Student: The target is a Trm112 family protein from Streptomyces: MEKEDPLLKLLVCPLDKGTLILNPSGNSLYNPRLCLRYPVIHNVPQLLPTSGEPVSDEEITSLTSHPHTLA

The starting antibody Fv, numbered sequentially along each chain, is: VH: EVQLVQSGAEVKKPGDSLKISCKGSGYNIANYLIGWVRQKPGKGLEWMGIILSAISFIRYSPSSLGQVSISVDKSISTAYLQWSSLKASDTAMYYCARTLGDASKDDVTYAYAYWGQGTLVTVSS VL: QSVLTQPPSVSAAPGQKVTISCSGSNSDIGDNDVSWYQQLPETAPKLLIYENNKRASGIPDRFSGSKSGTSATLGITGLQTGDEADYYCGTLIGDTFLMVFGTGTKVTVL

Folding the sequences together gives this model.
């Protein structure tokens, strides 16, 4: 999934309805508030609540604390 | 038929450990948000926490965090609320509740549609 | 932290209407769906209304819900003696993913 995809503005976490962050490789969407990731499979976000996977605070921090990694 | 059946009343002393149970039937417990709600004598409802065990997602209220543990044994369709050391202030009725929507079907609604009958926990010295 | 404030009590004669307010903030009621619960004496709570205005299965249409801004309202028309209970609103606090209940309202049928 491309980082400039206009669909990103429409996608929300199925649990808290908040915004999601796409990882640099475009294959995962993150909820940094609940520490969850959702896979993007064949360019299709998997946004069922049960498609979520818990992630560590370190994984979230590395995604959000380096602004140049968003490039 | 959706049911939640809780374990029986408990009389305990401060410092005792306790694990109370909530057995769900008629659905796959792992795919539903299961919450715990307490009601102290003469008081209102207080949300304690919630679990979606299919993905090991757990959230606690600020007052419950570090004070209790919420878990699910999926093999016997049973949720648990557990204390390592009870206090007299833990005296309350404890309810488990299941949300309306199935989390495997993109229909999560934060409304507790099904409630257990309650477990009265009395902690006295 | 967030508090959903309800009047402590309301009362009316049989057949009349009561309304119960639930006051909160943008981060709870404003941004999130409201549910309403009935707790009859010595029983577990029962869901009445979810998603602001939808009745749960088996709930008669004399129970209604609405939301405007940071406030929600439960309406009970055709009040019956069996409606004498405690009533609670509930919602999610979106920023912290904390679910909260209102302070509760006792309905008395005169």
């Amino acid at each position: 999934m491309e980082k400039e995809d206009p669909l990103l503005k429409l996608l929300v976490c199925p649990l808290d309805k908040g915004t999601l962050i796409l990882n640099p490789s475009g294959n995962s969407l993150y909820n940094p508030r609940l520490c969850l990731r959702y896979p993007v499979i064949h360019n299709v976000p998997q946004l069922l609540p049960t498609s979520g996977e818990p992630v560590s605070d370190e994984e979230i921090t590395s995604l959000t604390s380096h602004p140049h990694t968003l490039a | 038929e959706v049911q939640l059946v809780q374990s029986g009343a408990e009389v305990k002393k401060p410092g005792d450990s306790l694990k109370i149970s909530c057995k769900g039937s008629g659905y796959n417990i792992a795919n539903y948000l299961i919450g715990w709600v307490r009601q102290k004598p003469g008081k209102g409802l207080e949300w304690m926490g919630i679990i979606l065990s299919a993905i090991s997602f757990i959230r606690y209220s600020p007052s419950s965090l570090g004070q209790v543990s919420i878990s699910v044994d999926k093999s016997i369709s049973t949720a648990y609320l557990q204390w390592s050391s009870l206090k007299a202030s833990d005296t309350a009725m404890y309810y488990c509740a299941r949300t309306l929507g199935d989390a495997s079907k993109d229909d999560v609604t934060y409304a507790y549609a099904y409630w257990g009958q309650g477990t009265l926990v009395t902690v006295s010295s | 932290q967030s508090v959903l404030t309800q009047p402590p009590s309301v009362s009316a004669a049989p057949g009349q209407k009561v309304t119960i307010s639930c006051s909160g903030s943008n981060s709870d009621i404003g941004d999130n769906d409201v549910s309403w619960y009935q707790q009859l004496p010595e029983t577990a709570p029962k869901l009445l209304i979810y998603e602001n205005n939808k009745r749960a299965s088996g709930i008669p249409d004399r129970f209604s819900g609405s939301k405007s801004g940071t406030s929600a309202t439960l309406g009970i028309t055709g009040l019956q003696t069996g409606d004498e209970a405690d009533y609670y609103c509930g919602t999610l606090i979106g920023d912290t993913f904390l679910m909260v209940f209102g302070t509760g309202t006792k309905v008395t049928v005169l």

Tutor: All structures and binding effects here come from computation, not measurement.

Student: What does heavy R59L do in the first trial?

Tutor: It is predicted to impair binding severely. In CDR-H2, heavy R59 rests against target L34 and hydrogen-bonds to its backbone. A leucine side chain cannot make that bond, but the variant has no reliable pose to confirm the cause. The starting design remains the current lead.

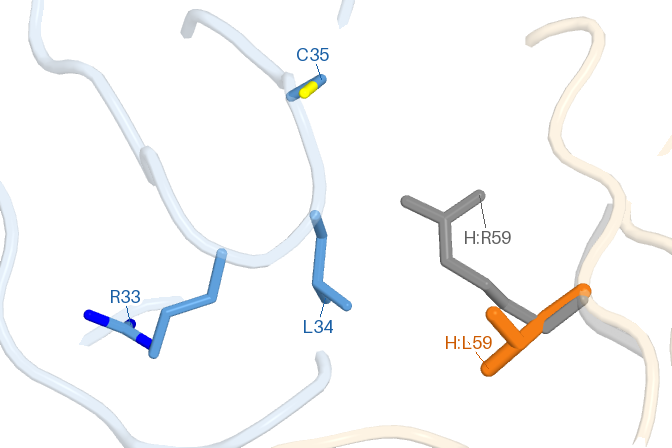
Heavy R59L is overlaid on the earlier pose near target R33, L34 and C35, with the old side chain gray, the new orange and the target blue. Throughout, dashed lines are the polar contacts of just the one model drawn; only those that persist from model to model count as bonds in the text.

Student: What about light G94K?

Tutor: Computed binding is essentially unchanged. In CDR-L3, glycine only grazes target D16, while lysine lies against it. Light F97 loses its own D16 contact, however, perhaps cancelling the gain. Glycine stays.

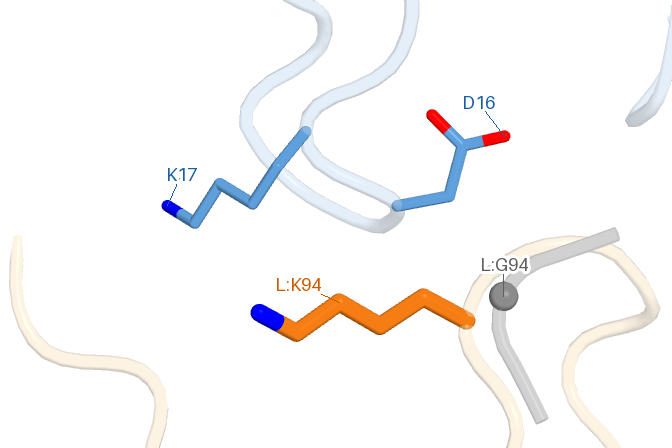
Light G94K is shown with target D16 and K17.

Student: And heavy A103L?

Tutor: This is predicted to improve binding and becomes the current lead. The CDR-H3 position still touches target P49 but loses its backbone hydrogen bonds to target T50. Heavy L52 and V108 also loosen from P49, and heavy F57 from target L15. A larger nonpolar side chain may suit the proline, but these contacts do not explain the gain.

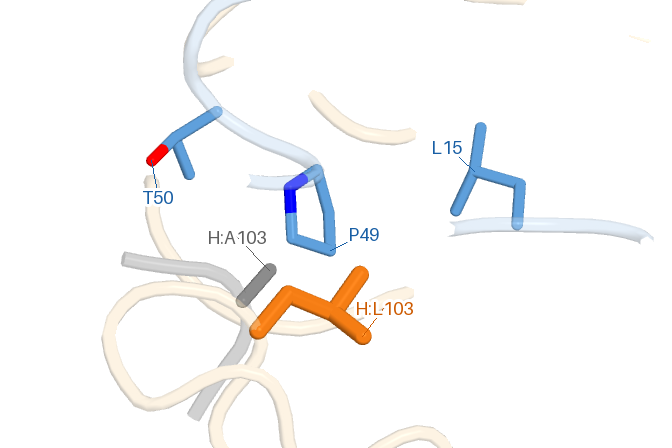
Heavy A103L is shown with target L15, P49 and T50.

Student: How do heavy I55F and light F97Y fare together?

Tutor: Computed binding drops sharply, so neither is kept. In the current lead, heavy I55 meets target T50 and G52, and light F97 meets target L15 and L34. Larger replacements might crowd these sites, but no dependable pose emerges, and neither change can be blamed alone.

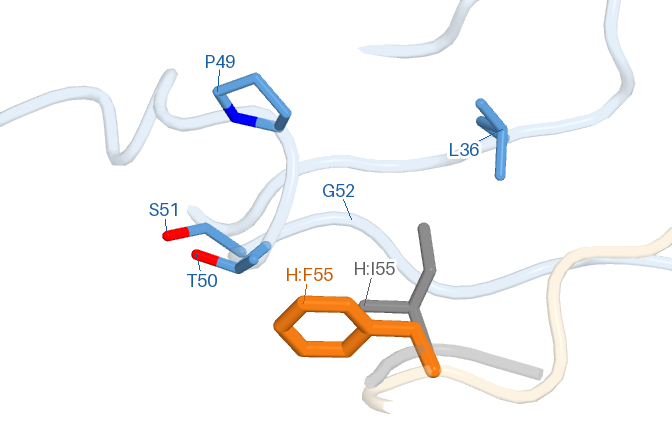
Heavy I55F is overlaid on the earlier pose near target L36, P49, T50, S51 and G52.

Student: What happens with heavy L103G?

Tutor: It is expected to be a far weaker binder. Glycine removes the side chain that covers target P49, and the binding pose becomes uncertain. This suggests that nonpolar bulk matters here, though added loop flexibility could also hurt. Leucine stays.

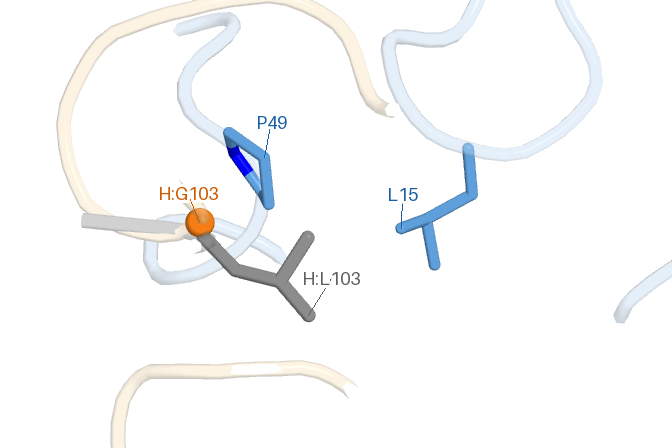
Heavy L103G is shown with target L15 and P49.

Student: And light G94I with light F97Y?

Tutor: The pair is predicted to be damaging and is dropped. Isoleucine reaches target D16 more fully than glycine. Tyrosine keeps the ring's contacts with target L15 and L34, adds D16, and hydrogen-bonds to the L15 backbone. These added contacts leave the decline unexplained.

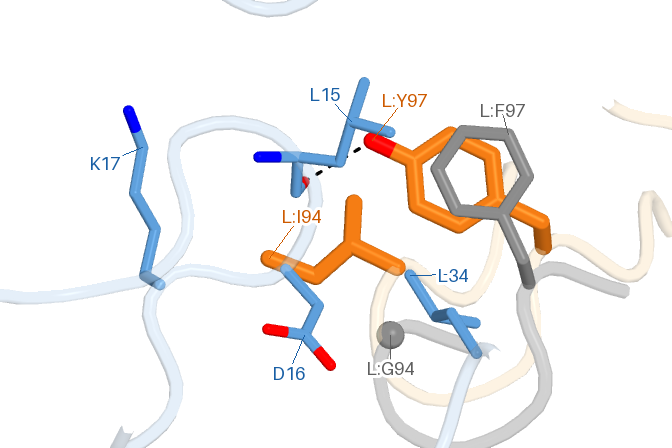
Light F97Y and G94I are shown with target L15, D16, K17 and L34.

Student: What about heavy Y112F with light G94L?

Tutor: Computed binding goes up, and both enter the current lead. Light L94 settles against target D16, where glycine only skims D16 and L34. Heavy position 112 has no lasting target contact with either ring. The new packing is a plausible cause, but this trial cannot separate it from an indirect effect of heavy F112.

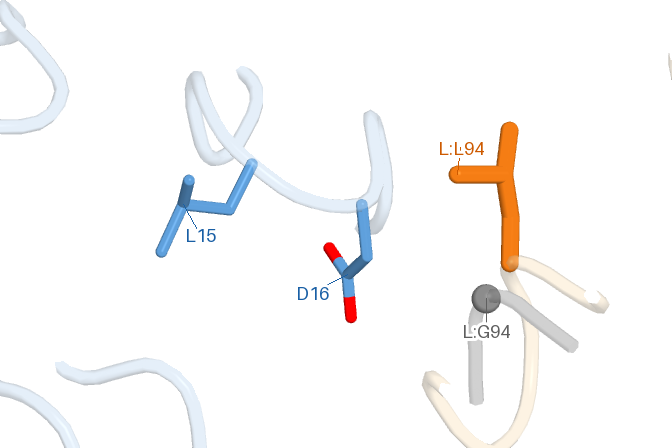
Light G94L is shown with target L15 and D16.

Student: How about heavy L52R with heavy F57L?

Tutor: Together they are predicted to impair binding greatly. In CDR-H2, arginine replaces a faint touch on target P49 with a hydrogen bond to its backbone. Heavy F57 spans target L15, L34 and L36, whereas leucine retains only L34. Heavy A54 loses target T50, and heavy I55 shifts from target T50 and G52 to P54. The new bond may not repay this rearrangement. The current lead stands.

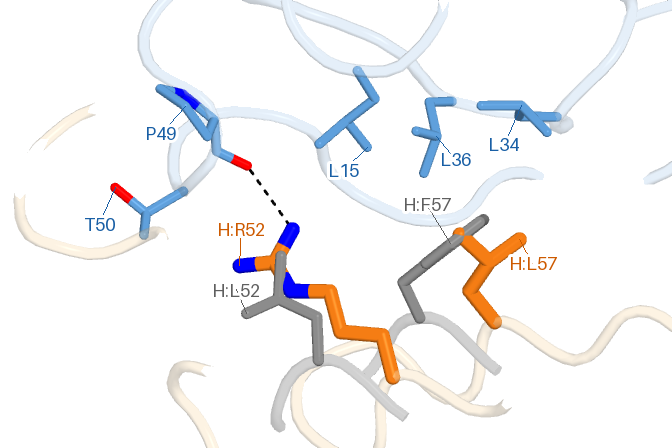
Heavy F57L and L52R are shown with target L15, L34, L36, P49 and T50.

Student: And heavy L52F with heavy K105G?

Tutor: Computed binding goes down, so the pair is set aside. Phenylalanine meets target P49 more fully, and glycine brushes it where lysine has no stable contact. Heavy R59 regains its packing and hydrogen bond at target L34, but heavy A54 loses target T50, and heavy D106 loses target L48 and P49. Glycine may be unsettling CDR-H3.

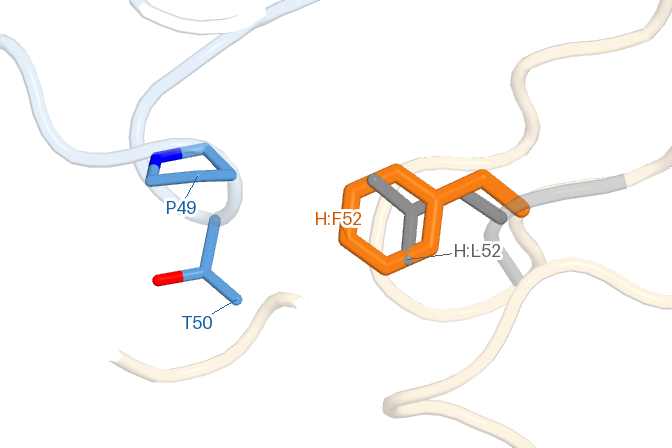
Heavy L52F is shown with target P49 and T50.

Student: What does heavy L52F do alone?

Tutor: It is predicted to be advantageous and joins the current lead. The ring covers target P49 and T50, where leucine hardly reaches P49. That broad surface apparently outweighs the contacts lost between heavy A54 and target T50, and heavy D106 and target L48. The comparison also points to heavy K105G as the liability in the previous trial.

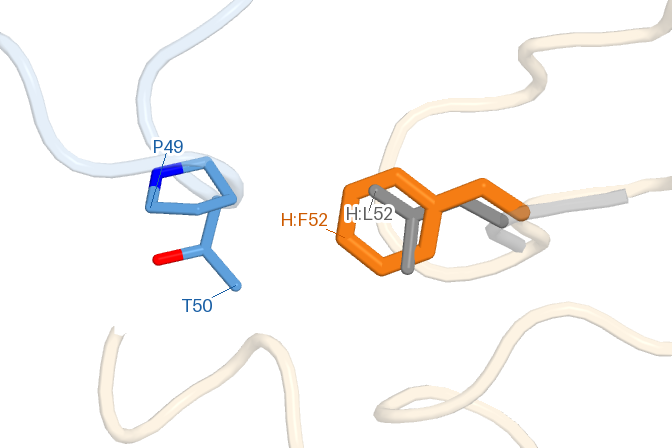
Heavy L52F is shown beside target P49 and T50.

Student: What about heavy F57L with heavy S104R?

Tutor: This variant is expected to be a much weaker binder and is dropped. Leucine keeps target L36 but loses L34, while arginine gives up serine's slight touch on target T50. Heavy F52 trades T50 for target L15, and heavy L103 leaves target P49. Poorer coverage of P49 and T50 may be responsible, through either change.

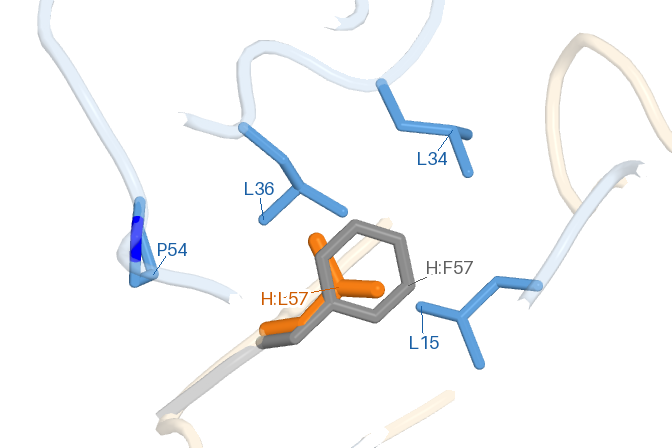
Heavy F57L is shown with target L15, L34, L36 and P54.

Student: And heavy D106G with light L94G?

Tutor: They are predicted to impair binding, so neither stays. Heavy D106 lies against target P49 and light L94 against target D16, and the glycines scarcely reach either. Lost packing probably contributes, even though heavy R59 recovers its hydrogen bond to target L34.

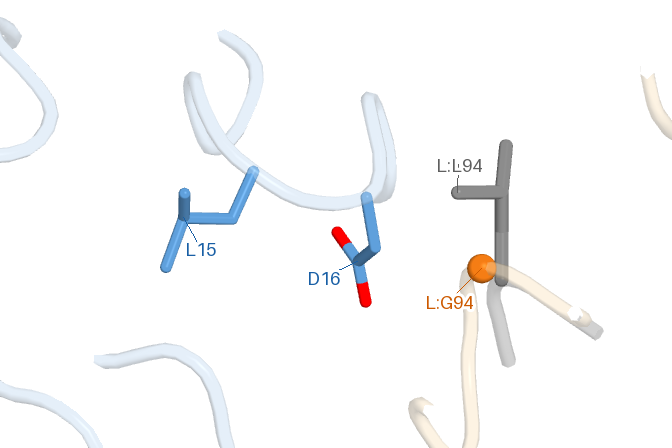
Light L94G is shown with target L15 and D16.

Student: How do heavy L103Y and heavy S104N fare?

Tutor: Computed binding falls steeply, and the current lead is retained. Tyrosine contacts target L15 and P49, as leucine does in the current lead, and heavy R59 again bonds to target L34. However, heavy positions 104 and 52 both lose touch with target T50. Placing a hydroxyl against nonpolar residues could be costly, but so could the asparagine change.

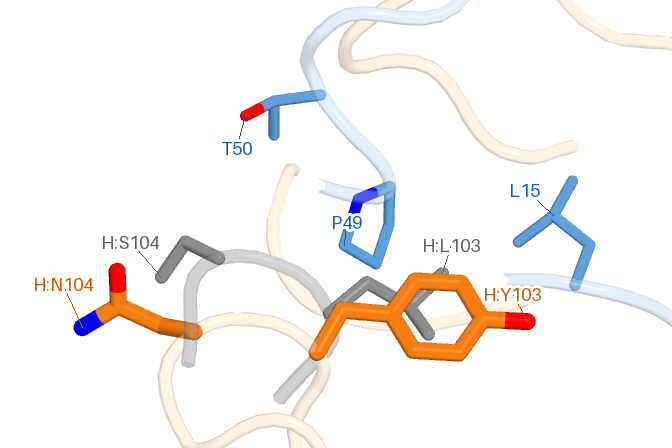
Heavy L103Y and S104N are shown with target L15, P49 and T50.

Student: What does light D95E do?

Tutor: It is predicted to be tolerated, with no clear gain, and is not kept. Aspartate skims target R33 and L34, and glutamate only R33. Preserving the charge at such a marginal contact plausibly changes little.

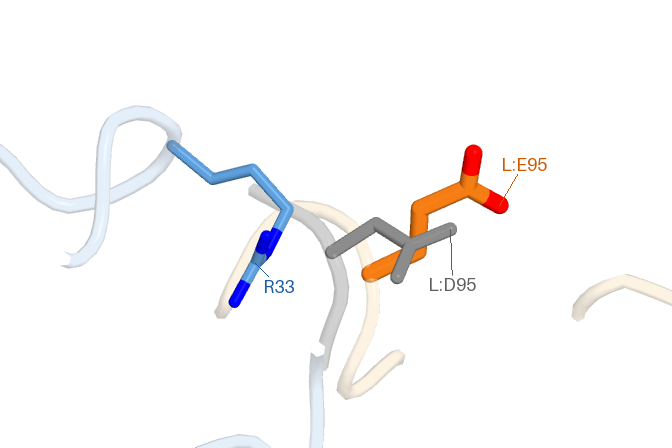
Light D95E is shown with target R33.

Student: And heavy F52D with heavy F57L?

Tutor: The pair is predicted to be severely damaging and is discarded. It removes the heavy F52 ring from target P49 and T50, and the heavy F57 ring from target L34 and L36. Burying a charge beside proline is probably unfavorable, though there is no trustworthy pose to inspect.

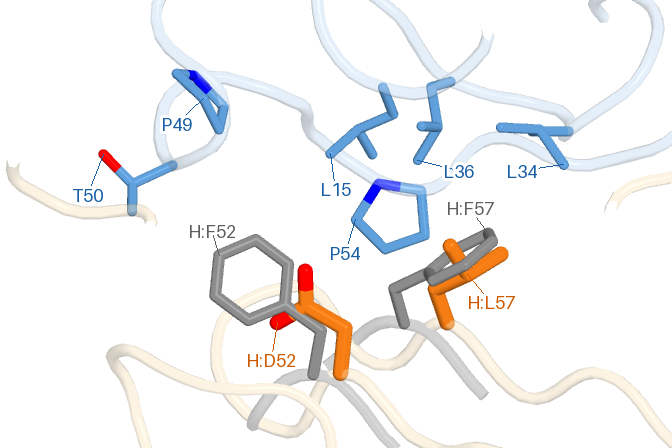
Heavy F57L and F52D are shown with target L15, L34, L36, P49, T50 and P54.

Student: What about heavy F57L with heavy L103F?

Tutor: This is expected to be a stronger binder and becomes the current lead. Heavy F103 keeps the contacts with target L15 and P49, while heavy L57 gives up packing against target L34 and L36 and merely brushes L15 and L34. Other residues may compensate: heavy F52 gains target L15, heavy I55 gains target L36, and heavy D106 regains target L48. Neither change is tested alone, so the gain belongs to the pair.

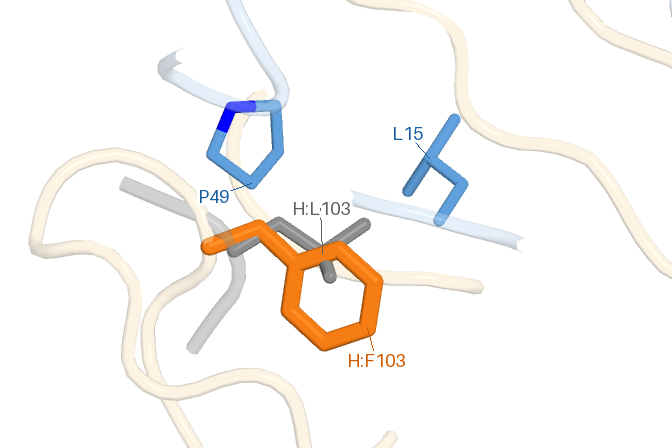
Heavy L103F is shown with target L15 and P49.

Student: Which design is best overall?

Tutor: The current lead, with a confidently modelled interface and predicted binding far better than at the start. It carries heavy L52F, F57L, A103F and Y112F, plus light G94L: VH: EVQLVQSGAEVKKPGDSLKISCKGSGYNIANYLIGWVRQKPGKGLEWMGIIFSAISLIRYSPSSLGQVSISVDKSISTAYLQWSSLKASDTAMYYCARTLGDFSKDDVTYAFAYWGQGTLVTVSS VL: QSVLTQPPSVSAAPGQKVTISCSGSNSDIGDNDVSWYQQLPETAPKLLIYENNKRASGIPDRFSGSKSGTSATLGITGLQTGDEADYYCGTLILDTFLMVFGTGTKVTVL

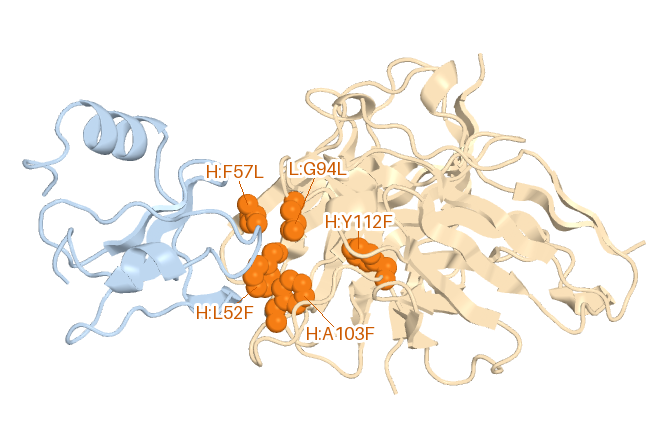
The whole final complex shows the target in pale blue and the binder in pale orange, with side chains that differ from the start as orange spheres.

Student: So what does this target want from a binder?

Tutor: The predictions favor nonpolar coverage of target L15 and P49, with phenylalanines at heavy 52 and 103 and support from heavy V108 on P49. Heavy F52 also reaches target T50, and the branched heavy I55 spans target L36, T50 and G52. Light F97 covers target L15, D16 and L34, while light L94 meets target D16 and K17. Around them, the favored design keeps heavy R59 against target L34, heavy D106 against target L48 and P49, and heavy Y110 hydrogen-bonded to the target L15 backbone.

They disfavor leucine at heavy 59 and glycine at heavy 103 or 105. Charge at heavy 52, larger residues at heavy 104, and tyrosine at heavy 103 or light 97 also look risky, though that evidence comes only from paired changes. Extra hydrogen bonds do not reliably raise computed binding here, and well-fitted nonpolar surface appears to matter more.